The target is a P-II family nitrogen regulator from Gammaproteobacteria: MFWVTAIVRPFKLSEVYEKLVSDGVGGMTVTEVKGFGNQRADTEVYRGNTYTSRFVPKAKIEMAVSEDELERVLQSIMEASKTGSPGDGKIFVWKLEQAIRIRTAEINGDAI

The starting design is a 65-residue minibinder: QFRPYLPLFKESLIYIIEEYGGDPKIWKKEKKQFQKFLEKMLKIFKKEGDEEAVAMVKEMFSMLN

The site centers on a helical stretch of the target carrying Pro10, Phe11, Leu13, Ser14, Tyr17 and Glu18. Around it lie strand residues, including Val30, Glu32, Lys34, Val56 and Pro57, and loops bearing Arg9, Arg40 and Thr83 to Pro86. The binder meets this surface with its N-terminal loop and two helices. All structures and binding effects described here are computed rather than measured.

## Variant 1: F2M/F9I/F34T

With F2M/F9I/F34T, predicted binding deteriorates versus the running best, here the starting design. The binder's Phe2 originally lies against target Ser14 and Tyr17, its Phe9 against target Pro10 and Leu13, and its Phe34 against target Phe11. The variant cannot be placed reliably on the target. Losing so much aromatic surface is a plausible cause, but no single mutation can be blamed.

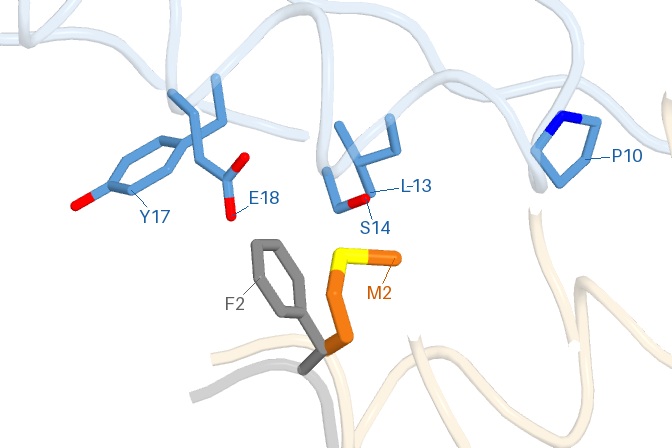
F2M near target Leu13, Ser14 and Tyr17, with the old side chain gray, the new one orange and target residues blue. In every panel, a dashed line is a polar contact in that particular model; some don't hold up in repeat predictions, and the text doesn't count them.

## Variant 2: F2W

F2W is predicted to bind more strongly than the running best. In the binder's N-terminal loop, Trp2 keeps the contacts with target Ser14 and Tyr17 and adds Leu13, which binder Phe9 now leaves. The broader indole ring probably covers this face of the target helix more fully. F2W is carried forward.

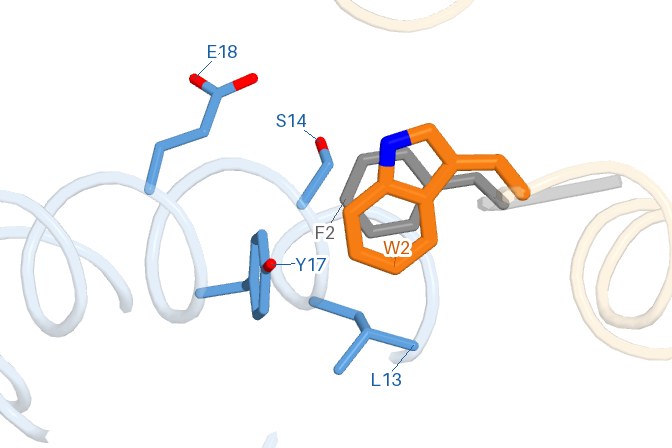
F2W beside target Leu13, Ser14, Tyr17 and Glu18.

## Variant 3: F37I

What F37I produces is weaker predicted binding. On binder helix 2, isoleucine still touches target Phe11, and binder Phe9 and Leu38 join it there. However, binder Gln33 loses that ring, and hydrogen bonds disappear from binder Tyr20 to the target Pro86 backbone and from binder Lys40 to target Ser14. A branched side chain may fit here less well than a flat ring.

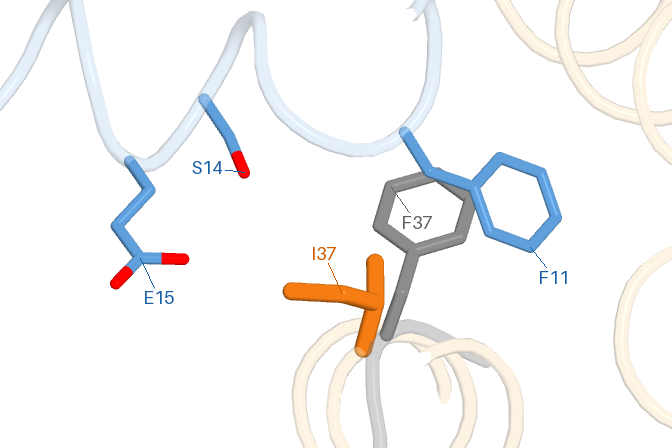
F37I with target Phe11, Ser14 and Glu15.

## Variant 4: W2F/Y15V/E30D

The modelled effect of W2F/Y15V/E30D on binding is severely detrimental. The mutations shrink binder Trp2, remove the Tyr15 ring from target Val56 and Pro57, and shorten Glu30, which pairs with target Arg9. No trustworthy bound arrangement emerges, so the new contacts are unknown.

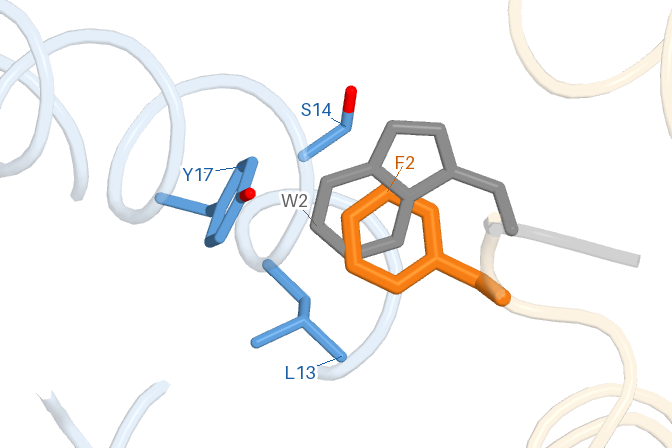
W2F near target Leu13, Ser14 and Tyr17.

## Variant 5: K29L

With K29L, predicted binding holds roughly steady. Lys29, on binder helix 2, donates a hydrogen bond to the target Thr83 backbone, whereas leucine only grazes Thr83 and Ser85. That bond seems to contribute little, perhaps because water competes for it. The running best keeps Lys29.

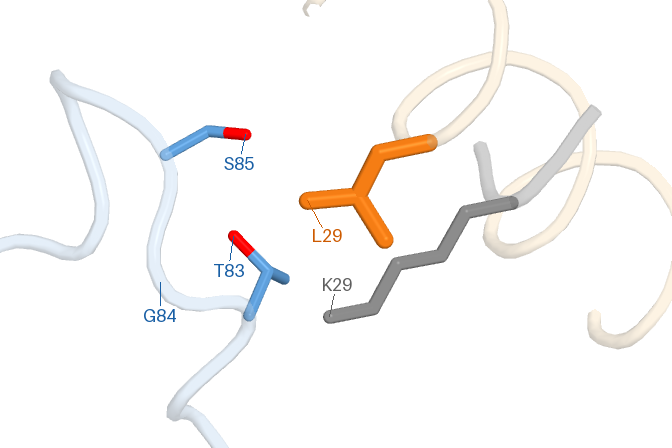
K29L beside target Thr83, Gly84 and Ser85.

## Variant 6: F37A

F37A comes out weaker than the running best in the prediction. Binder Ala37 still contacts target Phe11, and binder Phe9 gains it, but the hydrogen bonds from binder Tyr20 and Lys40 are lost again. A methyl group presumably buries much less of the target ring than phenylalanine does.

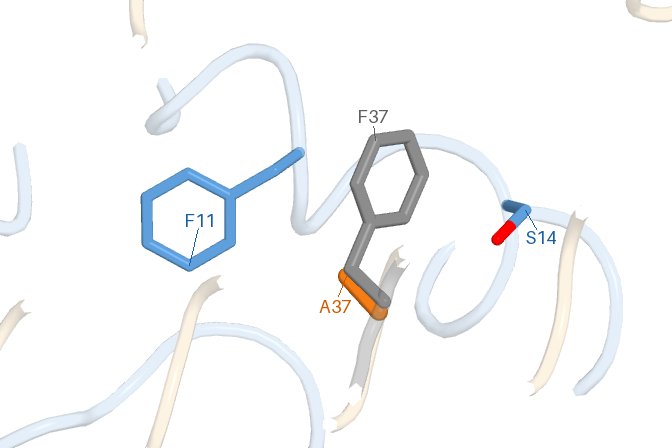
F37A with target Phe11 and Ser14.

## Variant 7: F37V

For F37V, the computed result is weaker binding. Binder Val37 touches target Phe11, while binder Phe9 gains that contact and Gln33 loses it. This time the hydrogen bonds survive, so the likelier explanation shared by isoleucine, alanine and valine is the missing aromatic ring. Phe37 stays.

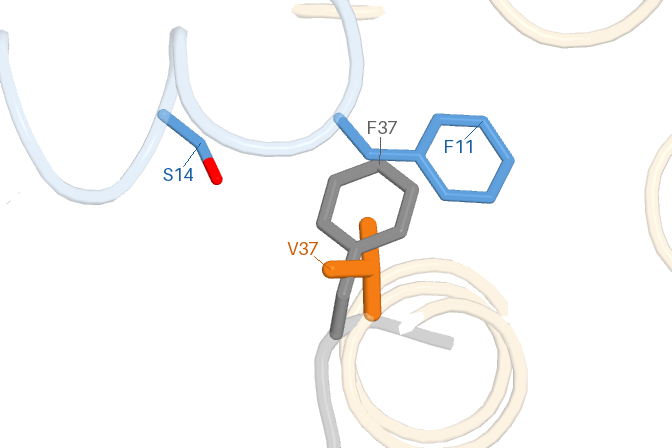
F37V with target Phe11 and Ser14.

## Variant 8: Q1Y

The predicted effect of Q1Y on binding is detrimental. At the binder's N-terminus, glutamine and tyrosine both rest against target Tyr17, and nothing else shifts. The contacts do not explain the loss.

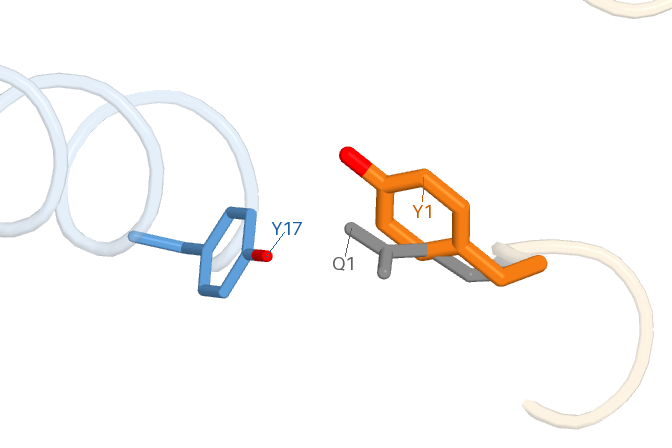
Q1Y next to target Tyr17.

## Variant 9: E11T/E19R/F37Y

With E11T/E19R/F37Y, modelled binding deteriorates sharply. Beforehand, binder Glu11 forms a salt bridge with target Lys34, binder Glu19 touches target Gln39, and binder Phe37 meets target Phe11. Afterwards, the complex is too uncertain to interpret. Removing acids and adding arginine near a basic surface could be costly, though the mutations cannot be separated.

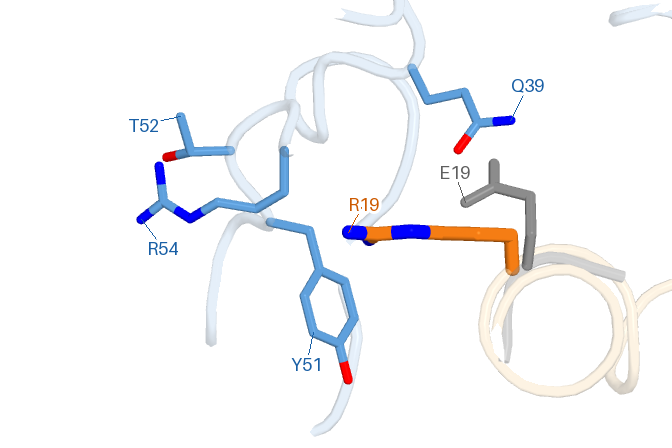
E19R near target Gln39, Tyr51, Thr52 and Arg54.

## Variant 10: W2M/Q33L/M41Y

Against the running best, W2M/Q33L/M41Y is expected to bind more weakly. Binder Met2 keeps target Leu13 and Ser14 but loses Tyr17, while binder Leu33 retains glutamine's contacts with target Phe11 and Thr83. Binder Tyr41 hydrogen-bonds to target Ser14, which methionine only brushes, but binder Lys40 loses its own bond there. Giving up the tryptophan is a reasonable, unproven suspect.

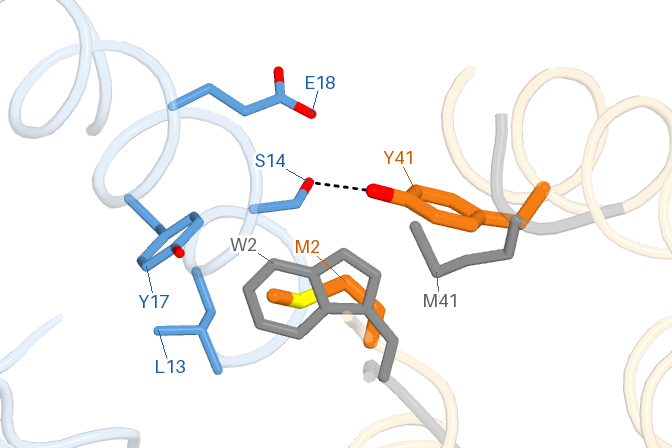
W2M and M41Y with target Leu13, Ser14, Tyr17 and Glu18.

## Variant 11: E30W

What E30W produces is essentially unaltered predicted binding. On binder helix 2, a salt bridge to target Arg9 gives way to a ring lying against target Arg9, Phe11 and Thr83. Binder Lys29 gains a hydrogen bond to target Ser85, and binder Tyr20 loses its bond to Pro86. The added packing may simply offset the lost charge pair. Glu30 is retained.

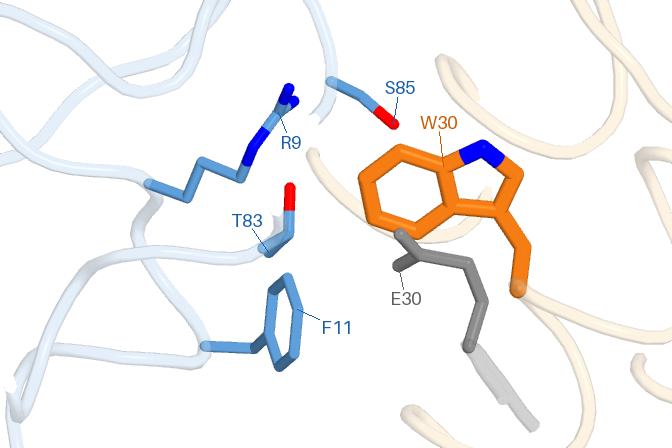
E30W among target Arg9, Phe11, Thr83 and Ser85.

## Variant 12: Q33M/F34Y/K43R

The computed effect of Q33M/F34Y/K43R on binding is favorable. Like their predecessors, binder Met33 contacts target Phe11 and Thr83, binder Tyr34 contacts target Phe11, and binder Arg43 has no lasting partner on the target. Binder Tyr20 loses its bond to target Pro86, which seems dispensable. Nonpolar methionine may suit the target ring better than glutamine, but the contacts single out no mutation. All three are carried forward.

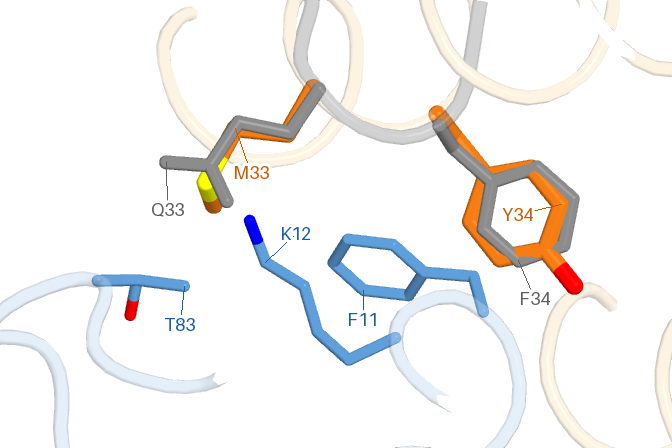
Q33M and F34Y with target Phe11, Lys12 and Thr83.

## Variant 13: E11F

With E11F, predicted binding falls below the running best. Glu11, on binder helix 1, forms a salt bridge with target Lys34 and touches Pro57. Phenylalanine reaches both residues but cannot pair with the lysine's charge, which suggests that the acid matters more than bulk here.

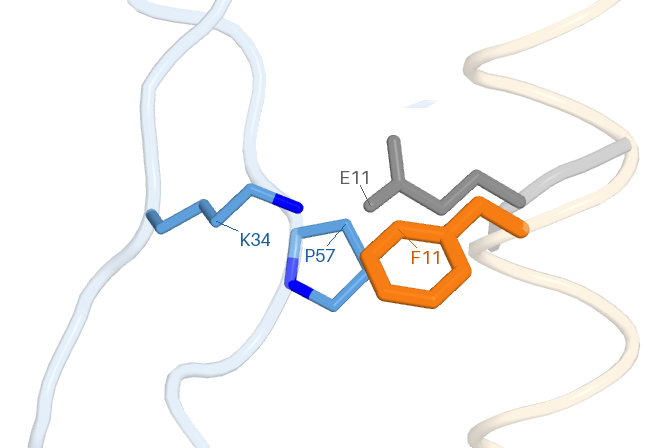
E11F beside target Lys34 and Pro57.

## Variant 14: K29R

K29R and the running best are about equivalent in predicted binding. Binder Arg29 keeps the hydrogen bond to target Ser85 but drops the one to the Thr83 backbone. Elsewhere, binder Tyr20 and Glu30 gain hydrogen bonds, while binder Gln1 leaves target Tyr17 and binder Glu19 loses a salt bridge to target Arg54. As with leucine, the position looks tolerant, and Lys29 stays.

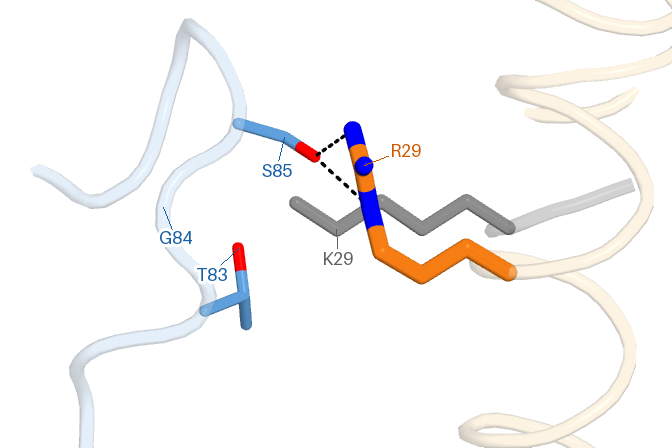
K29R beside target Thr83, Gly84 and Ser85.

## Variant 15: E19S/M33R/K40L

E19S/M33R/K40L yields much weaker modelled binding. Binder Ser19 forfeits the salt bridge to target Arg54, and binder Leu40 gives up both the bridge to target Glu18 and the hydrogen bond to Ser14. Binder Arg33 keeps methionine's contacts and adds hydrogen bonds to the target Thr83 backbone and Ser85. Yet binder Lys29 loses its Thr83 bond, and binder Glu18 and Glu30 lose their bridges to target Arg54 and Arg9. The combined loss of charge pairs probably outweighs the new bonds.

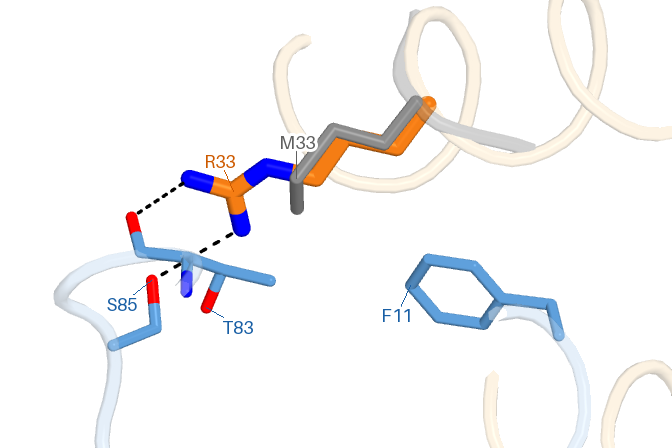
M33R with target Phe11, Thr83 and Ser85.

## Variant 16: S12E

The predicted effect of S12E on binding is strongly favorable. Ser12, on binder helix 1, touches only target Pro10. Glutamate keeps that contact, forms a salt bridge with target Arg9, lies against Phe11 and accepts a hydrogen bond from its backbone. Binder Phe9 also gains target Phe11, and binder Glu19 pairs with target Arg40. Backbone NH groups at the start of a helix often lack partners, so a carboxylate that reaches both one of these and an arginine is probably well placed. S12E is carried forward.

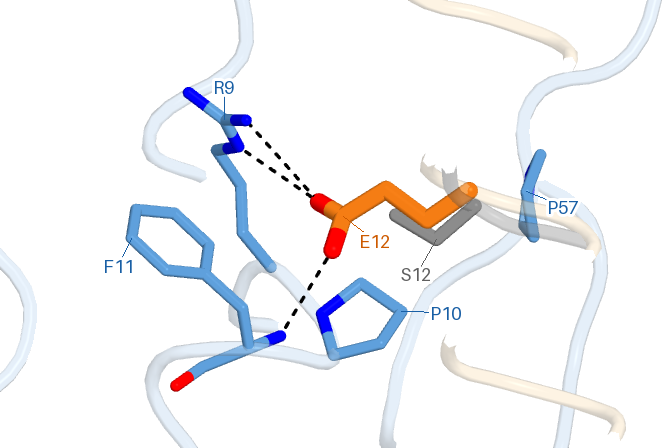
S12E among target Arg9, Pro10, Phe11 and Pro57.

## Variant 17: F9W/E12S/F37Y

With F9W/E12S/F37Y, computed binding deteriorates greatly. Binder Ser12 retains only target Pro10. Binder Trp9 touches target Pro10 and hydrogen-bonds to its backbone but loses Phe11. Binder Tyr37 still meets target Phe11, while binder Lys40 loses its bond to target Ser14. Given the previous variant, removing the glutamate likely explains much of the drop, leaving the aromatic swaps' effects unresolved.

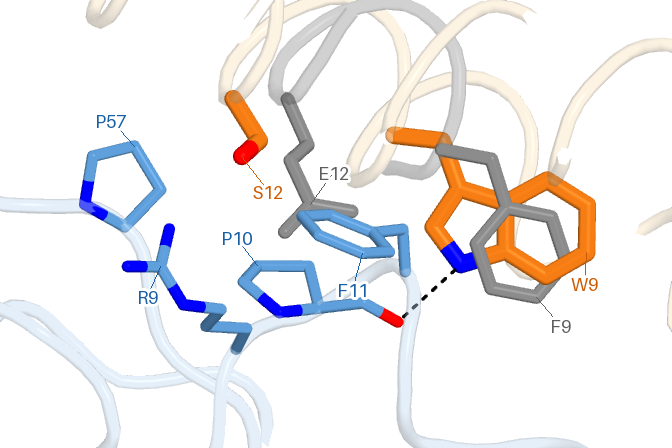
E12S and F9W with target Arg9, Pro10, Phe11 and Pro57.

## The final design

The best design overall is variant 16, which carries F2W/S12E/Q33M/F34Y/K43R: QWRPYLPLFKEELIYIIEEYGGDPKIWKKEKKMYQKFLEKMLRIFKKEGDEEAVAMVKEMFSMLN

It is predicted to bind far better than the starting design, and its interface is modelled with confidence.

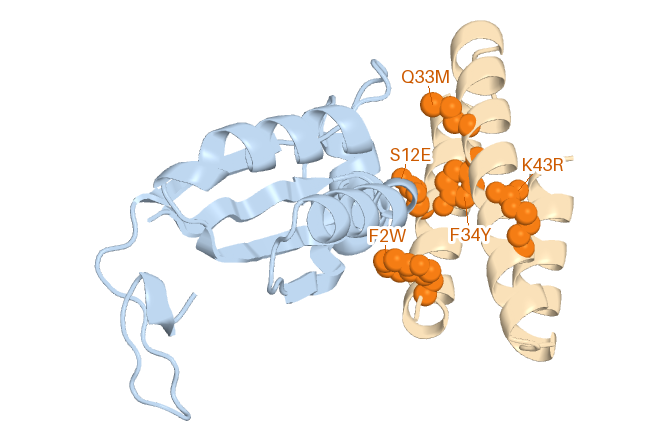
The final complex, with the target pale blue, the binder pale orange and side chains that differ from the start as orange spheres.

## What this target wants

The predictions favor a binder that surrounds target Phe11 with aromatic and nonpolar side chains, here Phe9, Met33, Tyr34 and Phe37. Beside that cluster, they favor glutamate at binder position 12, reaching target Arg9 and the Phe11 backbone, the largest gain from a single mutation. Binder position 2 does best with tryptophan spanning target Leu13, Ser14 and Tyr17, and binder position 11 with an acid facing target Lys34.

Binder Tyr5, Leu8 and Tyr15 complete the packing, while Glu19 and Lys40 pair with target Arg40 and Glu18, although none is tested alone. Binder position 29 accepts lysine, leucine or arginine, and position 30 glutamate or tryptophan, with little predicted change.

The predictions disfavor smaller aliphatic residues at binder position 37, phenylalanine at 11, tyrosine at 1, and removing several aromatic contacts or salt bridges at once.